# Designing a minibinder for an RNA polymerase sigma factor

The target is an RNA polymerase sigma factor from Bacillaceae.

Target sequence: MQAHKENVSCDHKFSSMDKDDAIEQLMTQYGEEIKRLIYTYTKNWAQADDLTQDVFVQIYMKLDQFTGKSAIRTWIYSIAINRCKDFKKSWHFKNMQLFEKVISFTKADNRTPEVEAIQKDDDNFLMDKVMSLPIKYREVILLFYYKEFSVEEISVVTGINQGTVKTRLKRAREKLHTLYMGTRGETIE

Starting minibinder: MEPTVEDFREALQAAVDAYEELGYGEEEVRELLEAVREAPDEELFAVFGRASDIQEAVNPLDNDAVDEAYEELWDLAQDLLEALLREAEQ

Here is the predicted structure of the unmutated complex.
């Protein structure tokens, strides 16, 4: 037996549903794309998984505040991106004492195991180049081209004014074009 | 490949060098350059915190060299801490 939800056809209904049912549906629908979004900020899957859990806890806590004035997807992305920005600001503060202790104990002078395990899909050449961009360009390219947000929606979810979003998109395209031309001889224009 | 504390110091140096080239906060940046070079390993995370404060202040300038150096530093700090914690467990 699936969820006990009768009908979730409108984003407005999420704020009036039973919260446990709503969060389960939102996690099922958005969990993977949010984790992948967060990974573009952390470049670390374990941290992305942890932050994704934190994001859905925040969504649960704030679900009553969702008014439906924007799409639920836009609202979720705003929460996720804000959490990523907050994470970076607090991370070194939380880990400063831990780092000091651990570096005092470090003895590991061995090893590079010759186990080169993971060859991801090597044919995702463009995504590799996108991931090599600075975060400020990476995020707008991914939101605009891969997540299909408008410039206005990107402005809302990132807090960056629309003019800056447009400028970052332009510069990001120029950097990708340079990377593409330098490696494959293709034209992106 | 596992990052080392020396890799972290080098990345921190590169980020602070980029702030110097930008011309931002000359006195603060000069003090930070000295700190990167002279701080013992266990104090490097505090030096990183000072660089992070500068990065937040200069972020609106959209300087690519500065932002790229800081991003490398950030990624390496996370990888280093993870590696050190993994070693401590063994």
């Amino acid at each position: 037996m699936q969820a006990h939800k009768e009908n979730v056809s409108c984003d407005h209904k999420f704020s009036s549903m039973d919260k446990d049912d709503a969060i389960e549906q939102l996690m099922t629908q958005y969990g993977e794309e949010i984790k992948r979004l967060i990974y573009t900020y952390t470049k670390n899957w374990a941290q992305a998984d942890d932050l994704t859990q934190d994001v859905f806890v925040q969504i649960y806590m704030k679900l009553d505040q969702f008014t439906g004035k924007s799409a639920i997807r836009t609202w979720i992305y705003s929460i996720a991106i804000n959490r990523c920005k907050d994470f970076k600001k607090s991370w070194h503060f939380k880990n400063m004492q831990l780092f000091e202790k651990v570096i005092s104990f470090t003895k590991a002078d061995n090893r590079t195991p010759e186990v080169e395990a993971i060859q991801k899909d090597d044919d995702n050449f463009l995504m590799d180049k996108v991931m090599s961009l600075p975060i400020k360009y990476r995020e707008v390219i991914l939101l605009f081209y891969y997540k299909e947000f408008s410039v206005e929606e990107i402005s809302v979810v990132t807090g960056i004014n629309q003019g800056t979003v447009k400028t970052r998109l332009k510069r990001a395209r120029e950097k990708l074009h340079t990377l593409y031309m330098g490696t494959r001889g293709e034209t992106i224009e | 490949m596992e990052p080392t504390v020396e890799d972290f110091r080098e990345a921190l140096q590169a980020a602070v060098d980029a702030y110097e080239e930008l011309g931002y906060g000359e006195e603060e940046v000069r003090e930070l350059l000295e700190a990167v070079r002279e701080a013992p390993d266990e104090e490097l995370f505090a030096v990183f915190g000072r660089a992070s404060d500068i990065q937040e202040a200069v972020n609106p300038l959209d300087n690519d060299a500065v932002d790229e150096a800081y991003e490398e530093l950030w990624d390496l700090a996370q990888d280093l801490l993870e590696a050190l914690l993994r070693e401590a467990e063994q």

Every structure and binding outcome here is a computed prediction, with no experiment behind it.

## 1. F48E and Q78T

What do F48E in the binder's third helix and Q78T in its fourth do? The design ranks lower than the start, which remains the baseline. Neither has a reliable position on the target, so contacts cannot explain the difference.

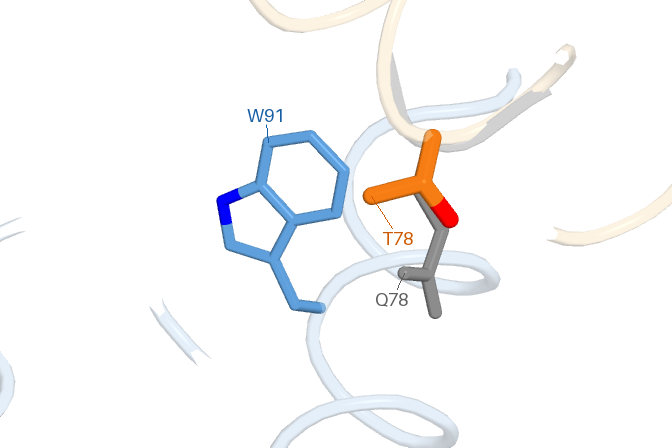
Q78T near target Trp91, with the old binder overlaid on the new pose; old side chains are gray, new ones orange and target residues blue. Throughout, dashed lines are the polar contacts of just the one model drawn; a bond that most other predictions lack is treated as absent in the text.

## 2. A77S and E87R

How do A77S and E87R, both in helix 4, fare? Computed binding goes up sharply, making this the baseline. The binder now settles into a defined position, with Ser77 against target Trp91. Arg87 lies along target Thr106 and Pro113 and hydrogen-bonds to the backbone of target Arg111. Arginine's reach and hydrogen-bond donors plausibly suit that site, but neither change is tested alone.

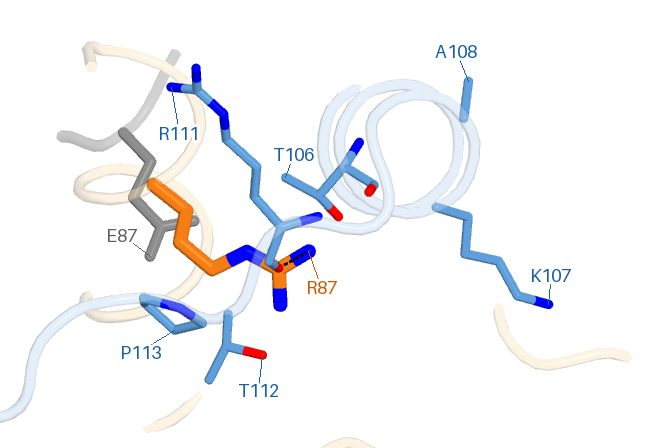
E87R among target Thr106, Arg111 and Pro113.

## 3. L85W and R87F

Does helix 4 benefit from the aromatic changes L85W and R87F? The design is predicted to bind far worse and is set aside. Trp85 touches target Leu98, just as leucine did. Phe87 keeps target Thr106 and Pro113 and adds Val102 and Phe105, but cannot make arginine's hydrogen bond. Binder Leu81 also loses target Phe99, so the extra bulk may disturb the neighboring fit.

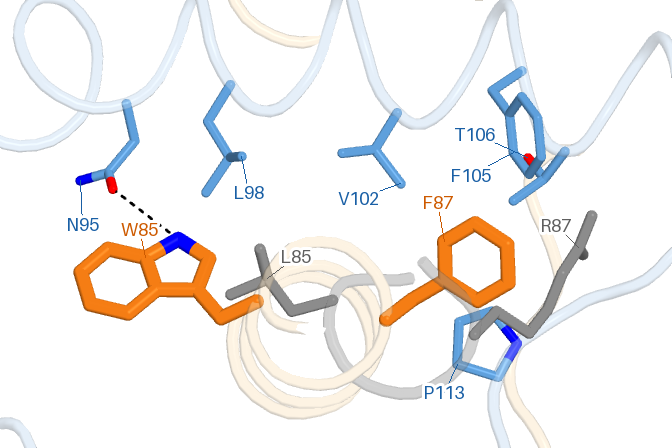
R87F and L85W near target Leu98, Val102, Phe105 and Pro113, with the old binder overlaid on the new pose.

## 4. A46Y, N59E, L81W and R87K

What about A46Y, N59E, L81W and R87K together? They rank far lower, and the baseline stays. Tyr46 adds a hydrogen bond to target Glu100, and Trp81 reaches target Leu98. However, Glu59 gives up asparagine's hydrogen bonds to target Lys136, and Lys87 retains only target Thr106. The polar losses may outweigh the added packing, though no single change can be blamed.

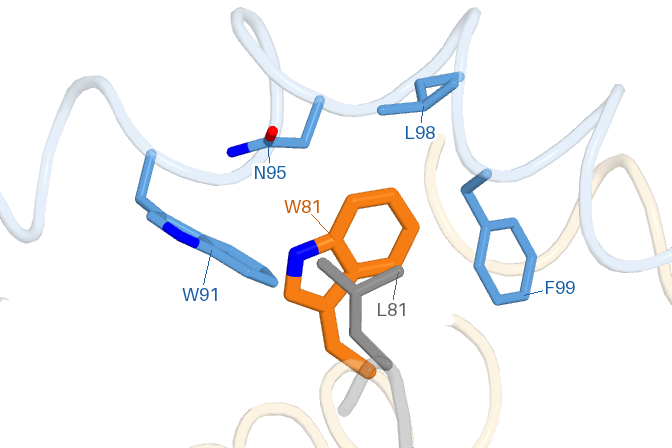
L81W beside target Trp91, Asn95, Leu98 and Phe99.

## 5. E2S

Does E2S, in the binder's opening loop, matter? Computed binding hardly moves, so the baseline is kept. Glutamate rested against target Pro113 and Val115, which the shorter serine only grazes. This edge contact seems to contribute little.

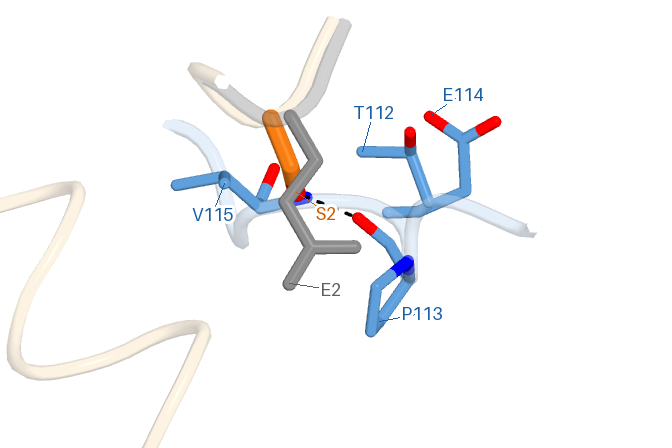
E2S near target Pro113, Glu114 and Val115.

## 6. E42D and A83Y

What follows from E42D in helix 3 and A83Y in helix 4? The design ranks about level and is not adopted. Asp42 meets target Glu100 as glutamate did, while Tyr83, despite its size, only brushes target Thr112 and Pro113. Binder Asp41 loses its salt bridge to target Lys107, at little apparent cost.

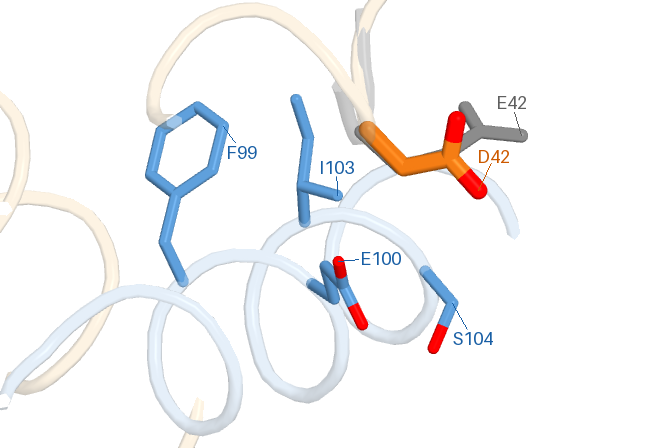
E42D near target Glu100 and Ile103.

## 7. F45Y, F48V, D64E and L81D

How does the binder respond to F45Y, F48V, D64E and L81D? Computed binding goes down steeply, and all are discarded. No dependable placement remains. In the baseline, Phe45, Phe48 and Leu81 cover the target helix bearing Trp91 and Phe99, while Asp64 pairs with target Arg171 and Lys175. A charge at 81, against aromatic rings, is a plausible but unproven culprit.

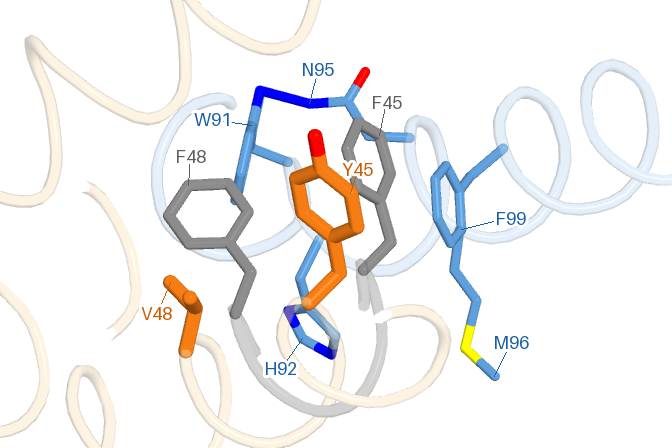
F45Y and F48V near target Trp91, His92, Met96 and Phe99.

## 8. E42M, D64Q, Q78F and L84V

And E42M, D64Q, Q78F and L84V? This design is predicted to bind much worse, leaving the baseline in place. Its position is again uncertain. The changes remove the charge at 64, the glutamine that hydrogen-bonded to target Gln47, and part of the side chain covering target Phe99, Val102 and Ile103. Any of these could contribute.

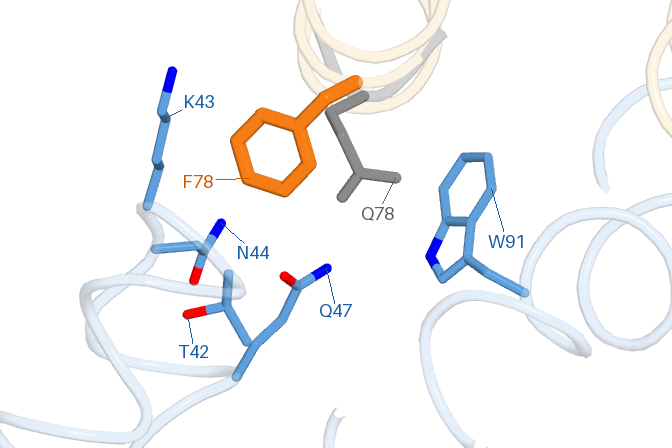
Q78F, overlaid on the earlier design's pose, near target Thr42, Gln47 and Trp91.

## 9. E71D

What does E71D, which shortens an acid in helix 4, do? It ranks lower and is not kept here. Glu71 formed salt bridges with target Lys43 and Arg138 and hydrogen-bonded to the backbone of target Ile135. Asp71 loses these and pairs with target Lys88 instead. Binder Gln78 also loses target Gln47. In this setting, the longer reach appears useful.

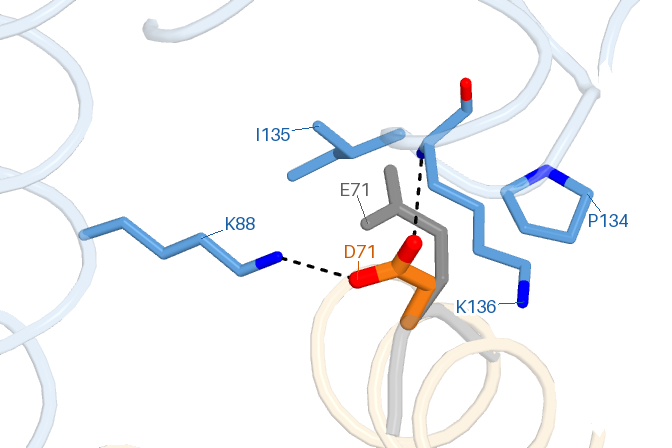
E71D near target Lys88, Pro134, Ile135 and Lys136, with the old binder overlaid on the new pose.

## 10. G49E

What happens when G49E adds a side chain to helix 3? Predicted binding falls a long way, so glycine stays. Glu49 presses against target His92, which glycine scarcely reached, while binder Glu56 loses target Lys89. The added bulk or charge may shift the helix unfavorably.

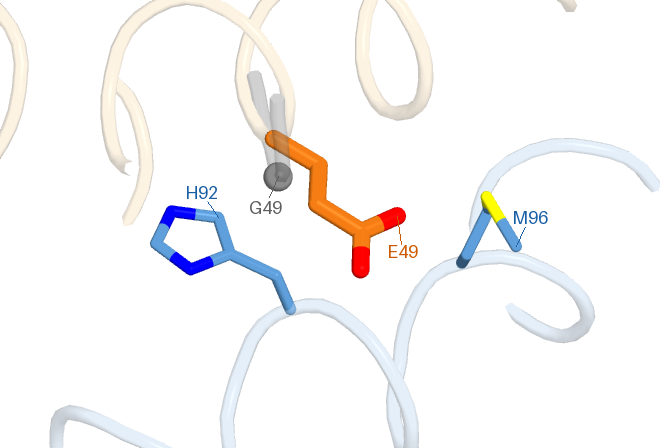
G49E beside target His92 and Met96.

## 11. D64L

How does D64L, near the start of helix 4, compare? It ranks far below the baseline and is dropped. Leucine trades aspartate's salt bridges with target Arg171 and Lys175 for packing against target Pro134, Tyr137 and Lys175. Farther away, binder Phe48 loses target Trp91. Here the new packing apparently fails to repay those losses.

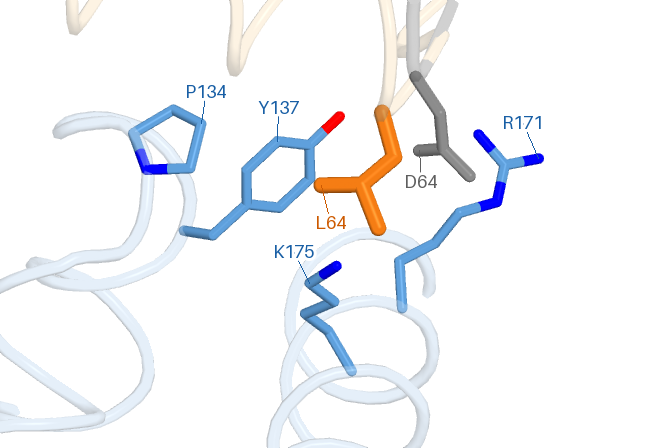
D64L among target Pro134, Tyr137, Arg171 and Lys175.

## 12. F45V

What is the effect of F45V in helix 3? Computed binding goes down heavily, and the baseline holds. Phe45 spanned target Trp91, Asn95, Met96 and Phe99; with valine, the binder has no trustworthy placement. A short, branched side chain probably cannot fill this space, and it is also less suited to a helix.

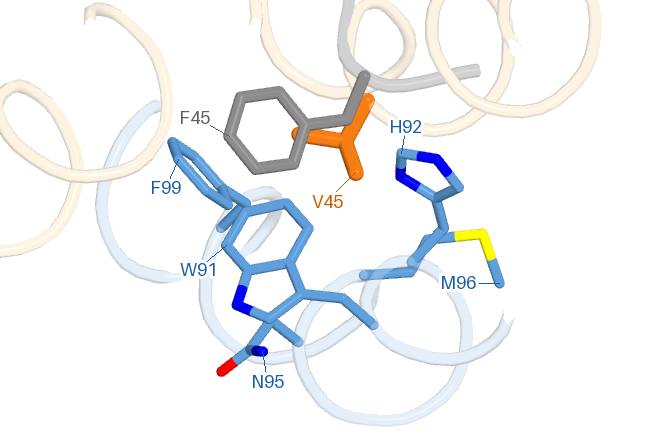
F45V facing target Trp91, Asn95, Met96 and Phe99.

## 13. Y24E, F45M, D64Y and E71D

What do Y24E, F45M, D64Y and E71D do in combination? The design is predicted to bind better and becomes the baseline. Loop position 24 has no lasting target contact before or after. Met45, long and flexible, keeps target Met96 and Phe99, exchanging Trp91 and Asn95 for His92. Tyr64 gives up the salt bridges and lies against target Pro134, Tyr137 and Lys175. Asp71 pairs with target Lys88 and this time keeps the backbone hydrogen bond to target Ile135. Binder Phe8 also gains target Phe99.

Leucine at 64 touched the same residues, and E71D alone ranked lower. Tyrosine's ring or the combined setting may make the difference, but no change earns individual credit.

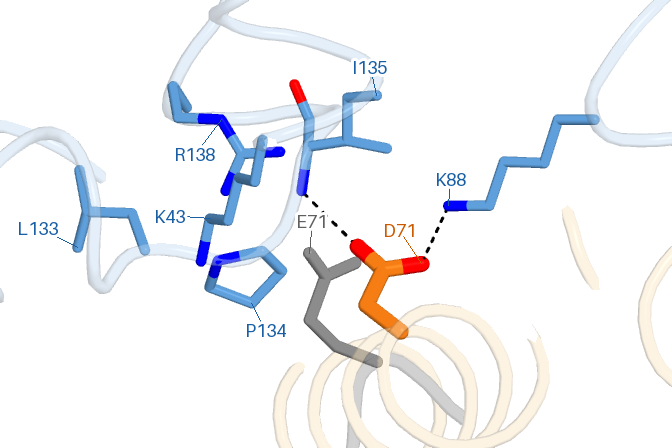
E71D among target Lys43, Lys88, Pro134, Ile135 and Arg138.

## 14. D41W

Where does D41W in helix 3 lead? The design ranks much lower, so aspartate remains. Trp41 touches target Ile103, as aspartate already did, while binder Val5 and Phe8 lose target Ile103 and Phe99. The large ring may crowd helix 1 away.

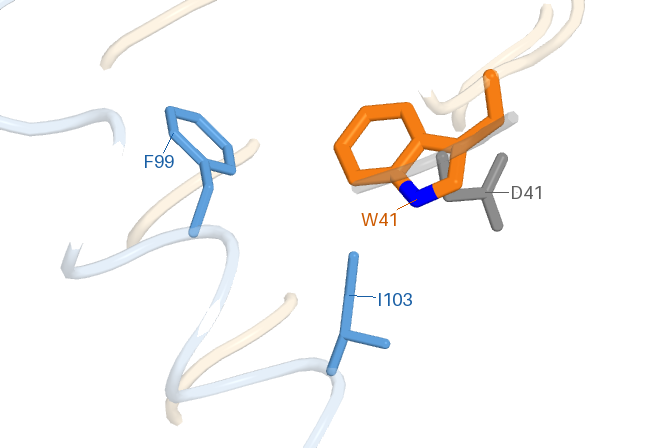
D41W near target Phe99 and Ile103.

## 15. L76I

What does L76I in helix 4 do? Computed binding goes up, and the change is kept. Neither side chain makes steady contact with the target. Elsewhere, binder Glu42 gains target Ile103 and Arg87 gains target Pro113, while Asp41 and Asp71 lose target Ile103 and Lys88. A subtle repacking within the binder is possible, but the contacts do not explain the gain.

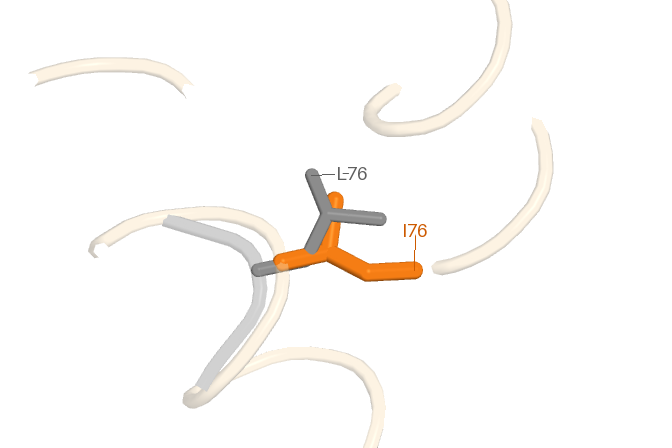
L76I, with no target residue close enough to be drawn.

## What the target wants

The best design carries Y24E, F45M, D64Y, E71D, L76I, A77S and E87R. It ranks far above the start and has a confidently predicted interface.

Final sequence: MEPTVEDFREALQAAVDAYEELGEGEEEVRELLEAVREAPDEELMAVFGRASDIQEAVNPLDNYAVDEAYDELWDISQDLLEALLRRAEQ

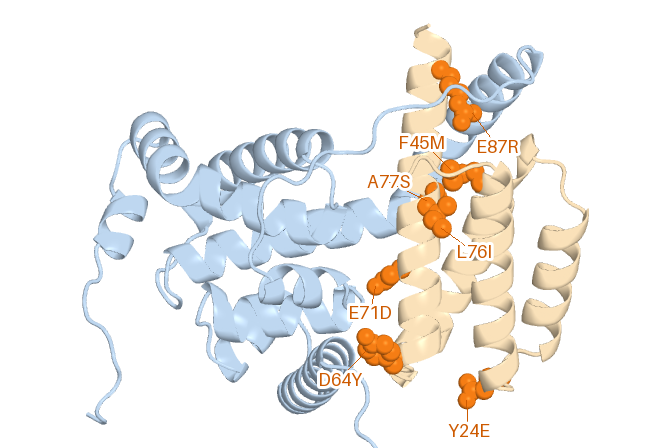
The final complex, with the target pale blue, the binder pale orange and side chains that differ from the start as orange spheres.

The predictions favor broad nonpolar coverage of the target helix running through Trp91, Met96, Phe99 and Ile103. The binder supplies this with phenylalanine or methionine at 45, aromatic Phe8, Phe48 and Trp74, and leucines at 80, 81, 84 and 85.

At the target's patch around Pro134 to Tyr137, they favor hydrogen bonding from binder Asn59 and an acid at 71 that reaches the Ile135 backbone. Position 64 does well with aspartate or, in the final combination, tyrosine. Binder Asp41, Glu56, Asp62 and Asp75 meet the target's basic side chains, while Arg87 lies against target Thr112 and Pro113. Many of these positions are never varied alone, so their roles are inferred.

The predictions argue against valine at 45, glutamate at 49, tryptophan at 41 and leucine at 64 as single changes. Added bulk is no guarantee of better predicted binding, because a new contact often comes with losses elsewhere.